Target, HK97 gp10 family phage protein: MSTTKMAEFARKYGKKYGGNLCLEGSKSGNQLINHEKLPDLQVPEKIVTLTGYIEFNEAKRRKTGKDGTQVRTGYVTGLAVNGGQLYAITVDSVYRIYGPWYPDVIKNDPFLNSLWEDVKKGVLAQASKKA
Starting binder, a 74-residue minibinder: QKKKKKSSLKGMTKEQIINALKIILEFVRQNYEDFPKYLKKVGKNNPKASAEQMATFLEFMLELLEDVLKLIKQ

Here is the predicted structure of the unmutated complex.
Amino acid sequence: MSTTKMAEFARKYGKKYGGNLCLEGSKSGNQLINHEKLPDLQVPEKIVTLTGYIEFNEAKRRKTGKDGTQVRTGYVTGLAVNGGQLYAITVDSVYRIYGPWYPDVIKNDPFLNSLWEDVKKGVLAQASKKA
Amino acid sequence: QKKKKKSSLKGMTKEQIINALKIILEFVRQNYEDFPKYLKKVGKNNPKASAEQMATFLEFMLELLEDVLKLIKQ
């Protein structure tokens, strides 16, 4: 799938295409957010970032002069499937995920593992489309 | 085709199963193409660790296939 098609997919989420990420790991923590029903109350919400080697990131390419570099993403909000490829959705960008480690990364983080259910549903949805 | 895909697949269509396989095979193909390029670019070369990681990846893809087939079957 071309970079143009990946950018088109990212725009579906109102985000820029962040590049192809060889997923090596994740970091988790909490962030305080306003309670949905009690606006003066703050509660912790799980946050996760991804780490790995990124290519085809325009900002990183301009800054480093290299096609690829090590990176830590923004907070992950979702996982999705498009055109037979896995994507991570973050607060600012969409990344195409590859590499042999991403199963372990996903399985070892409860939040990422919960998002994997959306991947299963995404594969089913695409498999159910006609031609 | 007398006994079509429906009877042999318990409410699943042959087309749905083939499409699910194609999607999962694309995940595998991307890893086979992209991971070696990554290793060359970062200068990491550990054949034993690479083979073990690819085996784990393939097992995960088989689990994904099984899970999707369960959802198709419902």

Every structure and outcome described here was computed by a prediction model, and none has been tested by experiment.

The site on the target combined greasy, aromatic and charged surface. One part held Tyr98, Pro100, Trp101, Tyr102 and Pro103; another, on helices, held Lys107, Trp116, Lys120, Val123 and Leu124. The binder covered it with two helices. On helix 1, Ile23, Phe27, Phe35 and Tyr38 supplied nonpolar and aromatic contacts, while Asp34 and Lys41 paired with the target's Arg96 and Glu55. On helix 2, Phe57, Phe60, Leu64, Val68 and Leu71 lay against the target, and Asp67 paired with its Lys120. The starting binder was the first current lead. Each mutant below was built on the current lead of its moment.

## Positions 23, 35 and 41

This mutant carried Ile23 to Thr, Phe35 to Met and Lys41 to Arg, all on helix 1. Its interface was predicted to be worse than the current lead's, so the lead stayed. Ile23 had touched the target's Val123, Gln126 and Ala127; Thr23 kept only Val123. Met35 kept Pro100 but lost Cys22 and Trp101. Arg41 exchanged the salt bridge with Glu55 for one with Glu24. A likely factor is the smaller nonpolar surface at 23 and 35, though the edits were not separated.

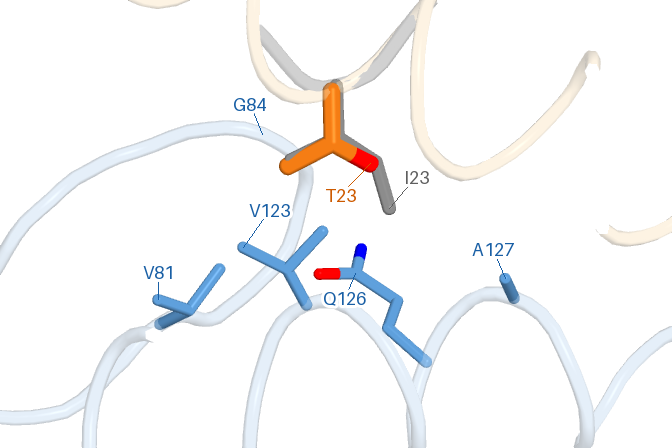
Ile23 to Thr, with the old side chain gray, the new one orange and target residues including Val123, Gln126 and Ala127 blue. Throughout, dashed lines are the polar contacts of just the one model drawn; the text goes by what most predictions agree on, which may be fewer bonds.

## Positions 38 and 64

The edits were Tyr38 to Trp on helix 1 and Leu64 to Phe on helix 2. Compared with the current lead, the pair was predicted to enhance affinity, and it became the new lead. The binder's modelled pose shifted. Tyr38 had met the target's Cys22, Tyr53 and Tyr98 and hydrogen-bonded to Glu24; Trp38 lay instead against Tyr98, Gly99, Pro100 and Tyr102. Phe64 kept Trp116 and Lys120 and added Val123. Larger aromatic surfaces probably suited these nonpolar neighbors, but the two edits' shares are unknown.

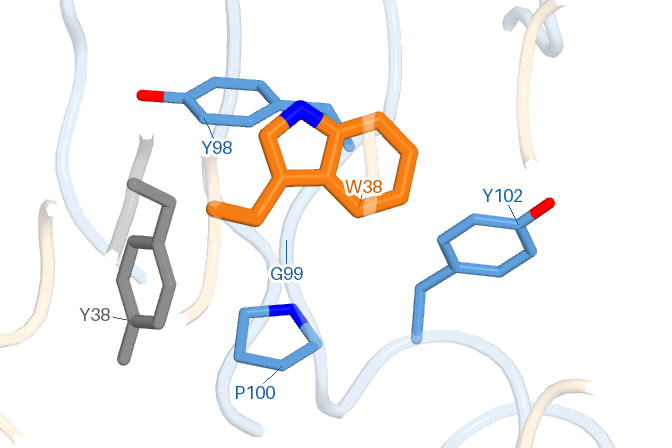
Tyr38 to Trp, with the old binder laid onto the new pose, beside the target's Tyr98, Gly99, Pro100 and Tyr102.

## Positions 23 and 64

Here the edits were Ile23 to Val and Phe64 to Ser. Carrying them, the binder was predicted to bind worse than the current lead, which was kept. Val23 held the target's Val123 but lost Gln126 and Ala127. Ser64 gained a hydrogen bond to Trp116, yet lost Lys120 and Val123. A small polar side chain probably could not replace the phenyl ring's nonpolar surface.

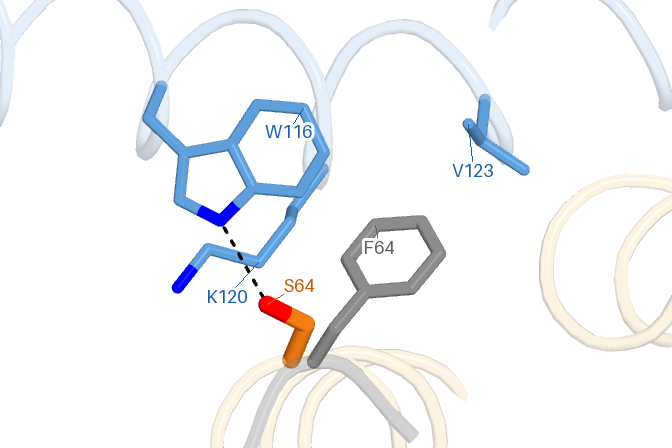
Phe64 to Ser, near the target's Trp116, Lys120 and Val123.

## Positions 20, 35 and 53

Ala20 to Leu, Phe35 to Leu and Gln53 to Glu came together. The predicted binding call was a large loss, and the current lead stood. Leu20 made fuller contact with the target's Val123, Leu124 and Ala127 than Ala20 had, while Leu35 lost Phe35's contact with Pro100. Gln53 had hydrogen-bonded to Asp104 and to the backbone of Pro100; Glu53 turned to Trp101. Placing a negative charge near Asp104 may have been unfavorable, but the loss cannot be assigned to one edit.

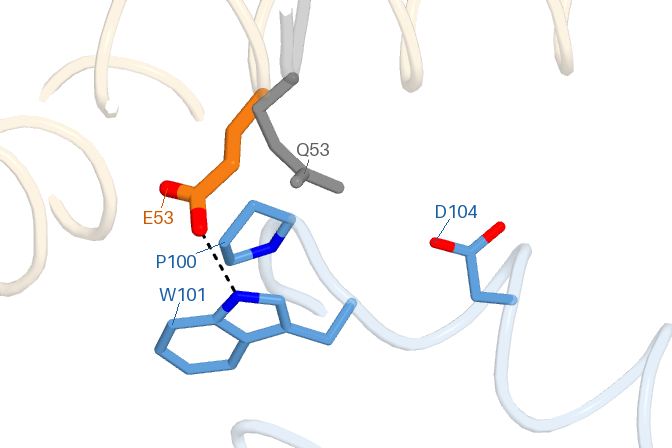
Gln53 to Glu, near the target's Pro100, Trp101 and Asp104.

## Positions 27, 39 and 72

This mutant combined Phe27 to Val, Leu39 to Phe and Ile72 to Met. Its interface was predicted to be worse than that of the current lead, which did not change. Phe27 had reached the target's Val81, Gly84, Gln85, Leu86 and Trp116; Val27 kept only the first two. Phe39 lost Leu39's contact with Pro100, and Met72 still met Leu124. Valine was probably too short to fill the space that Phe27 had occupied.

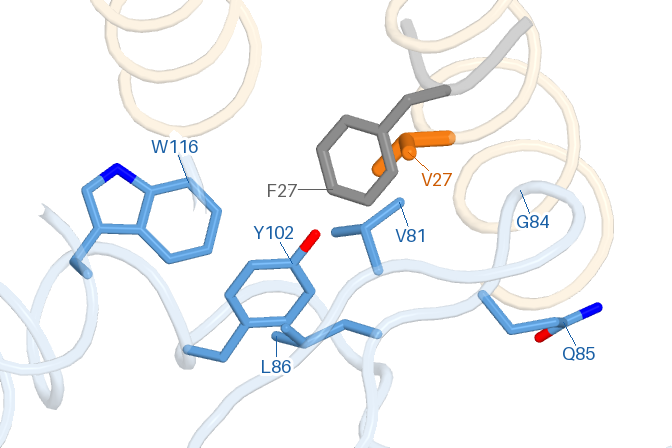
Phe27 to Val, among target residues including Val81, Gly84, Leu86 and Trp116.

## Positions 26, 34 and 53

Glu26 to Gln, Asp34 to Gln and Gln53 to Tyr were made together. Compared with the current lead, they were predicted to preserve affinity, and the lead was not replaced. Gln26 still rested on the target's Gly83 and Gly84. Position 34 had been at the margin, and Gln34 made no lasting contact. Tyr53 gave up the hydrogen bonds to Asp104 and the Pro100 backbone, but stacked up contact and a hydrogen bond with Trp101. That exchange may have balanced out.

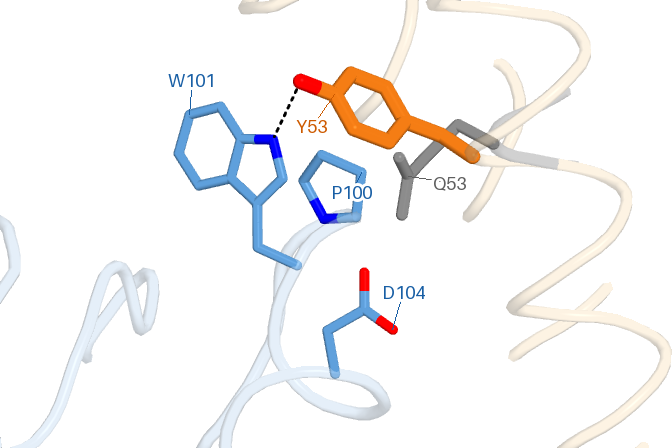
Gln53 to Tyr, near the target's Pro100, Trp101 and Asp104.

## Positions 35, 60 and 64

The edits were Phe35 to Arg, Phe60 to Gln and Phe64 to Ser. Carrying them, the binder was predicted to bind far worse than the current lead, which remained. In that lead, Phe35 met the target's Pro100; Phe60 met Tyr102, Pro103, Lys107 and Trp116; and Phe64 met Trp116, Lys120 and Val123. The mutant could not be placed reliably, so its new contacts cannot be read. Replacing three aromatic rings with polar groups probably removed too much nonpolar surface.

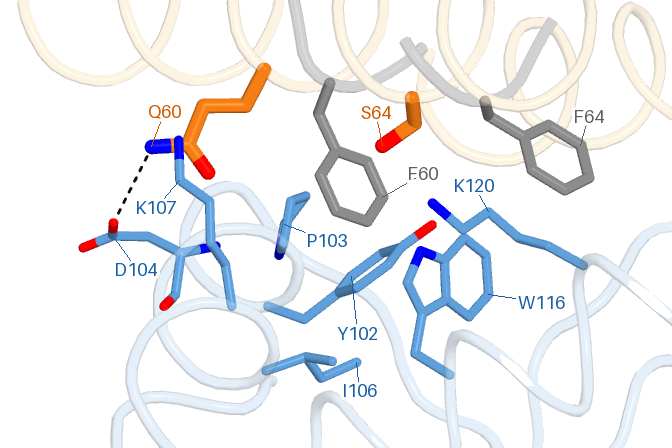
Phe60 to Gln and Phe64 to Ser, near target residues including Tyr102, Lys107, Trp116 and Lys120.

## Positions 20, 26 and 56

Ala20 to Met, Glu26 to Asn and Thr56 to Ser formed the next mutant. The binding call was a predicted large loss, leaving the current lead in place. Met20 made firmer contact with the target's Leu124 and Ala127, Asn26 loosened its hold on Gly83 and Gly84, and Ser56 gained a hydrogen bond to Asp104. These contacts do not account for so large a drop.

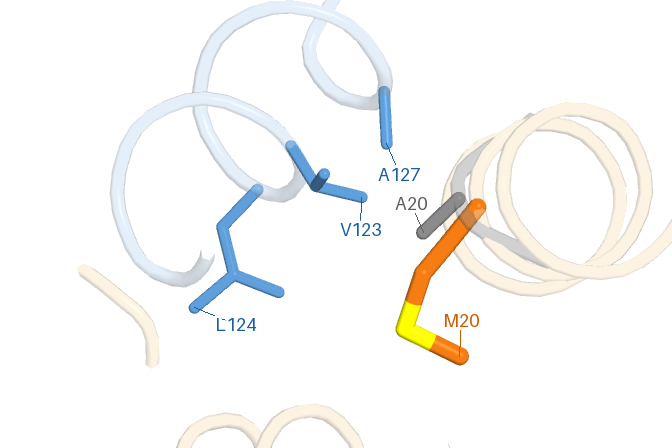
Ala20 to Met, near the target's Val123, Leu124 and Ala127.

## Positions 35, 63 and 67

This mutant carried Phe35 to His, Glu63 to Thr and Asp67 to Glu. Its interface was predicted to be far worse than the current lead's, and the lead held. His35 only grazed the target's Pro100. Thr63 lost Glu63's salt bridge with Lys107, whereas Glu67 kept Asp67's salt bridge with Lys120. Losing the charge pair at 63 may have contributed, alongside the weaker contact at 35.

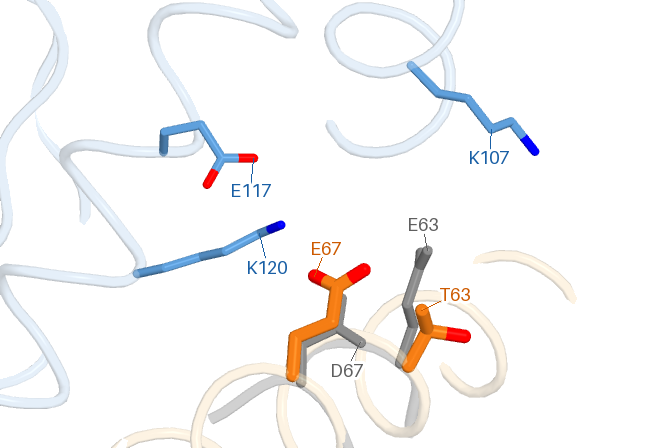
Glu63 to Thr and Asp67 to Glu, near the target's Lys107, Glu117 and Lys120.

## Positions 26, 63 and 67

Glu26 to Arg, Glu63 to Leu and Asp67 to Glu were tried as a set. Compared with the current lead, they were predicted to reduce affinity greatly, and they were dropped. Arg26 kept the target's Gly83 but not Gly84. Leu63 left Lys107 without its partner, and this time Glu67 touched Lys120 without a salt bridge. Fewer opposite-charge pairs with the target's lysines are a plausible cause.

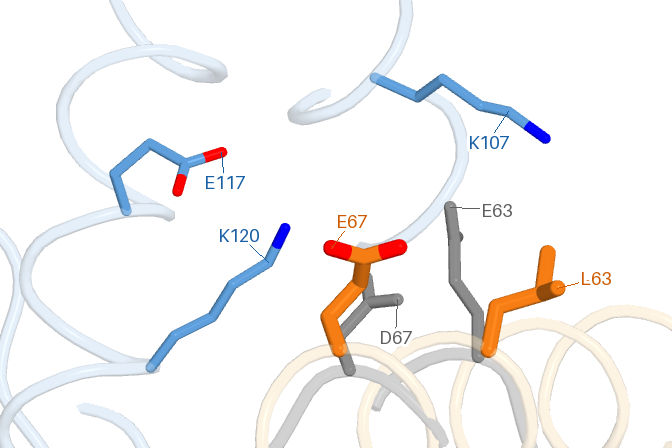
Glu63 to Leu and Asp67 to Glu, near the target's Lys107, Glu117 and Lys120.

## Positions 16 and 71

The edits were Gln16 to Glu and Leu71 to Arg. Carrying both, the binder was predicted to bind like the current lead, which was retained. Glu16 kept the target's Ser128 and Ala131 and added Ala127. Leu71 had lain on Lys120 and Lys121; Arg71 kept Lys121, met Leu124 and formed a salt bridge with Glu117. That opposite-charge pair may have offset the lost leucine surface.

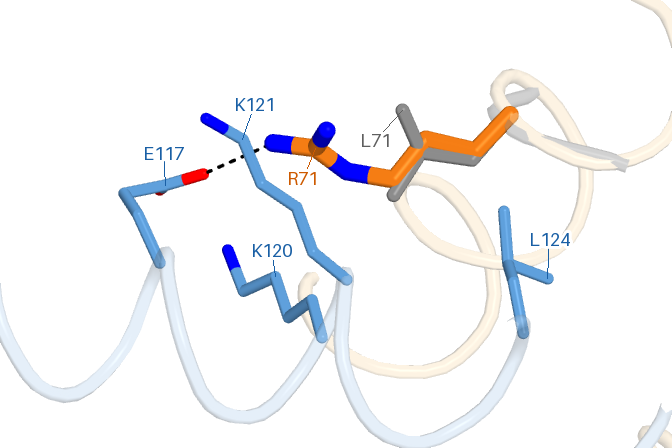
Leu71 to Arg, near the target's Glu117, Lys120, Lys121 and Leu124.

## Positions 60 and 71

Phe60 to Trp was paired with Leu71 to Ile. The predicted binding call was a loss, so the current lead was unchanged. Trp60 kept all of Phe60's contacts with the target, Tyr102, Pro103, Lys107 and Trp116, and added Ile106. Ile71 left Lys120 and Lys121 for Leu124. The contacts give no clear reason for the result.

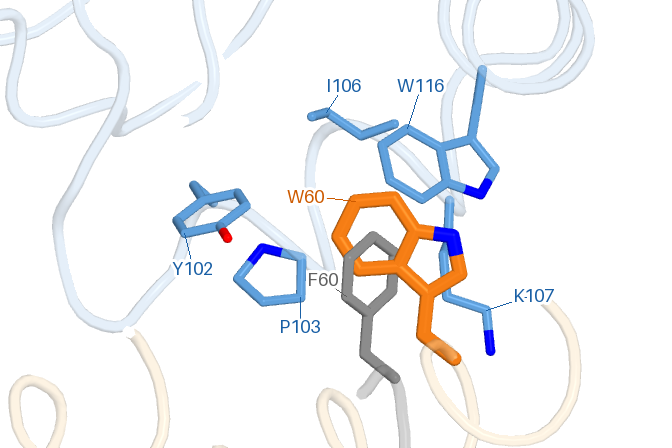
Phe60 to Trp, near the target's Tyr102, Pro103, Ile106, Lys107 and Trp116.

## Positions 20 and 31

This mutant held Ala20 to Gly and Asn31 to Arg. Its interface was predicted to be far worse than the current lead's, and the lead carried on. Gly20 still grazed the target's Val123 and Ala127. Asn31 had hydrogen-bonded to Tyr102; Arg31 bonded instead to Gln85 and the backbone of Gly84, and sat near Arg96. Repulsion between the two arginines may have contributed.

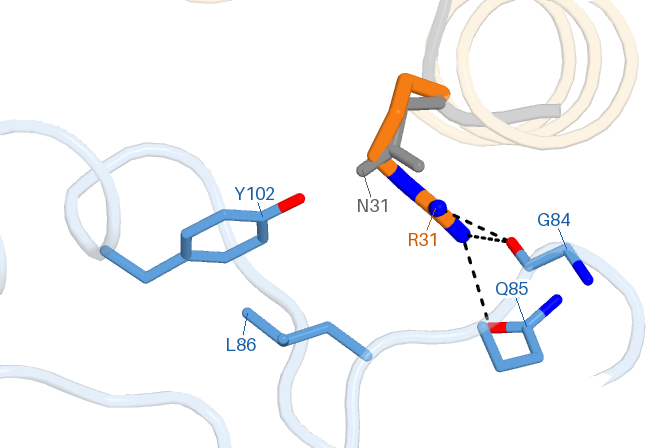
Asn31 to Arg, near the target's Gly84, Gln85, Leu86 and Tyr102.

## Positions 16 and 42

Gln16 to Glu returned, now with Val42 to Pro. Compared with the current lead, the pair was predicted to reduce affinity and was not kept. Glu16 held the target's Ser128 and Ala131 and gained a hydrogen bond to Ser128. Pro42 lost Val42's contacts with Pro100 and Trp101. Since Glu16 had been tolerated beside Arg71, the proline is the likelier cause.

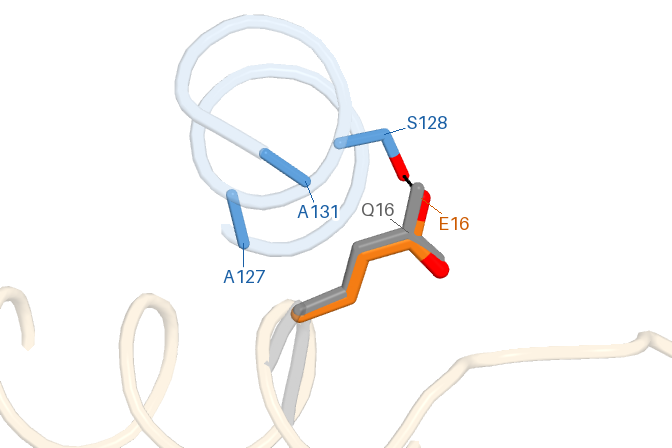
Gln16 to Glu, near the target's Ala127, Ser128 and Ala131.

## Positions 26 and 27

The edits were Glu26 to Gln and Phe27 to Trp. Carrying them, the binder was predicted to bind far worse than the current lead, which was kept. Gln26 held the target's Gly83 and Gly84, as before. Trp27 kept Val81, Gly84 and Trp116 and gained a hydrogen bond to Tyr102, but lost Gln85 and Leu86. Gln26 had appeared in a mutant predicted to match the lead, so suspicion falls on Trp27, perhaps too bulky here.

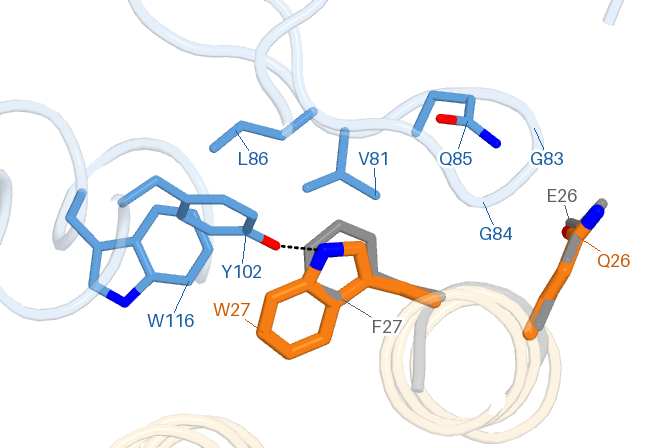
Glu26 to Gln and Phe27 to Trp, near target residues including Val81, Gly83, Gly84 and Trp116.

## Positions 12, 26 and 72

Met12 to Asn, Glu26 to Leu and Ile72 to Phe were combined. The binding call was a predicted loss, and the current lead stayed. Asn12, in the loop before helix 1, lost Met12's contact with the target's Leu124. Leu26 still met Gly83 and Gly84, and Phe72 still met Leu124. A polar amide was probably a poor partner for Leu124.

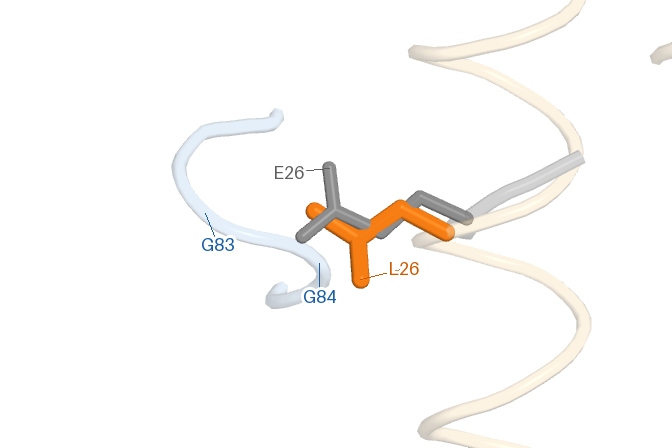
Glu26 to Leu, near the target's Gly83 and Gly84.

## Positions 12, 27 and 41

This mutant carried Met12 to Leu, Phe27 to Pro and Lys41 to Asp. Its interface was predicted to be far worse than that of the current lead, which remained. Met12 had met the target's Leu124, Phe27 had filled the space around Val81, Leu86 and Trp116, and Lys41 had paired with Glu55. The model gave no trustworthy placement for the replacements. Proline within helix 1 probably disturbed the helix itself.

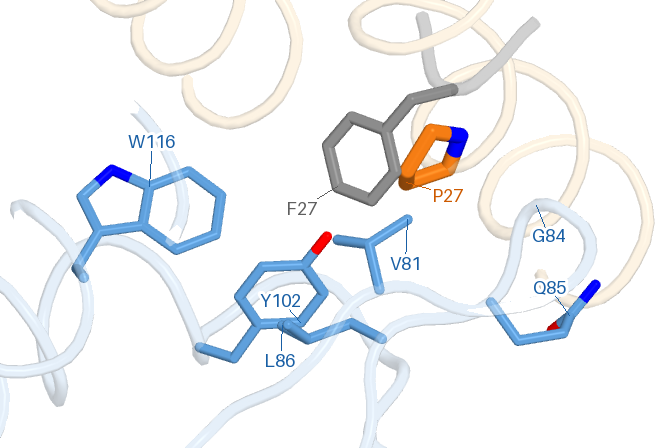
Phe27 to Pro, near target residues including Val81, Gly84, Leu86 and Trp116.

## Positions 12, 16 and 53

Met12 to Tyr, Gln16 to Glu and Gln53 to Leu were made together. Compared with the current lead, they were predicted to enhance affinity, and the mutant became the new lead. Tyr12 kept the target's Leu124. Glu16 kept Ser128 and Ala131 and added a hydrogen bond to Ser128. Leu53 gave up the hydrogen bonds to Asp104 and the Pro100 backbone but lay against Pro100. Nonpolar contact there may have helped, though the gain belongs to the set.

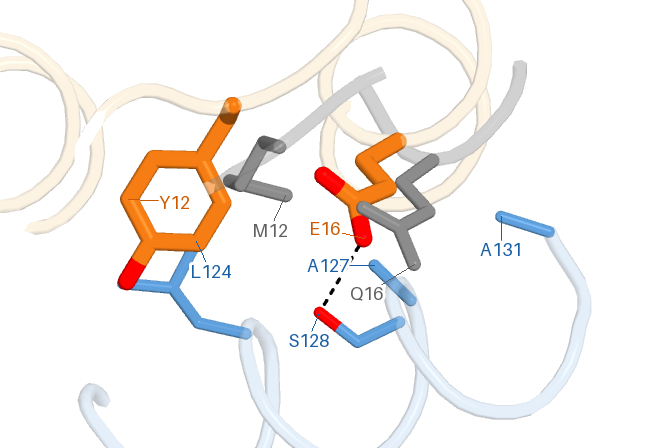
Met12 to Tyr and Gln16 to Glu, near the target's Leu124, Ala127, Ser128 and Ala131.

That mutant is the overall best, predicted to bind far better than the starting binder: QKKKKKSSLKGYTKEEIINALKIILEFVRQNYEDFPKWLKKVGKNNPKASAELMATFLEFMLEFLEDVLKLIKQ

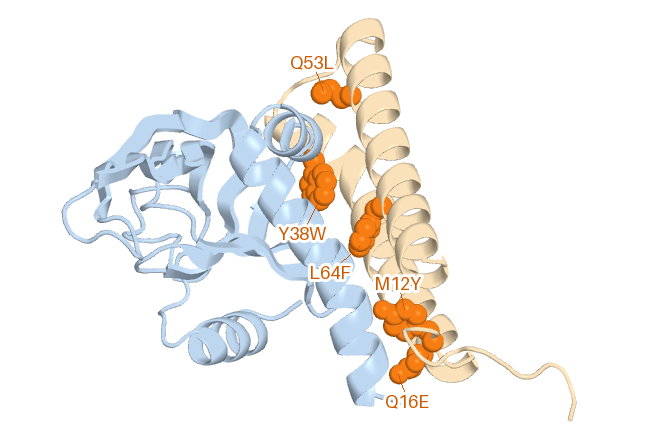
The whole final complex, target pale blue and binder pale orange, with side chains that differ from the start as orange spheres.

## What this target wants from a binder

The predictions favor aromatic side chains at the core. Phe27 looks closely matched to its space: valine, tryptophan and proline all appeared in losing mutants. Phe60 and Phe64 cover Trp116 and its neighbors, and Trp38 covers Tyr98 to Tyr102. Phe35 is best left alone, as four replacements came with losses. Ile23 and Ile72 also favor staying as they are, and so does Ala20, where larger and smaller residues alike accompanied large losses.

Charge matters around this core. Keep Lys41 opposite the target's Glu55, Glu63 opposite Lys107 and Asp67 opposite Lys120. Position 16 accepts glutamate, and position 53 accepts tyrosine or leucine; glutamate at 53 came with a large loss. Avoid proline within helix 1, added positive charge near Arg96 and polar replacements for the core aromatics. Because most edits were tested in groups, these are leanings, not proven rules.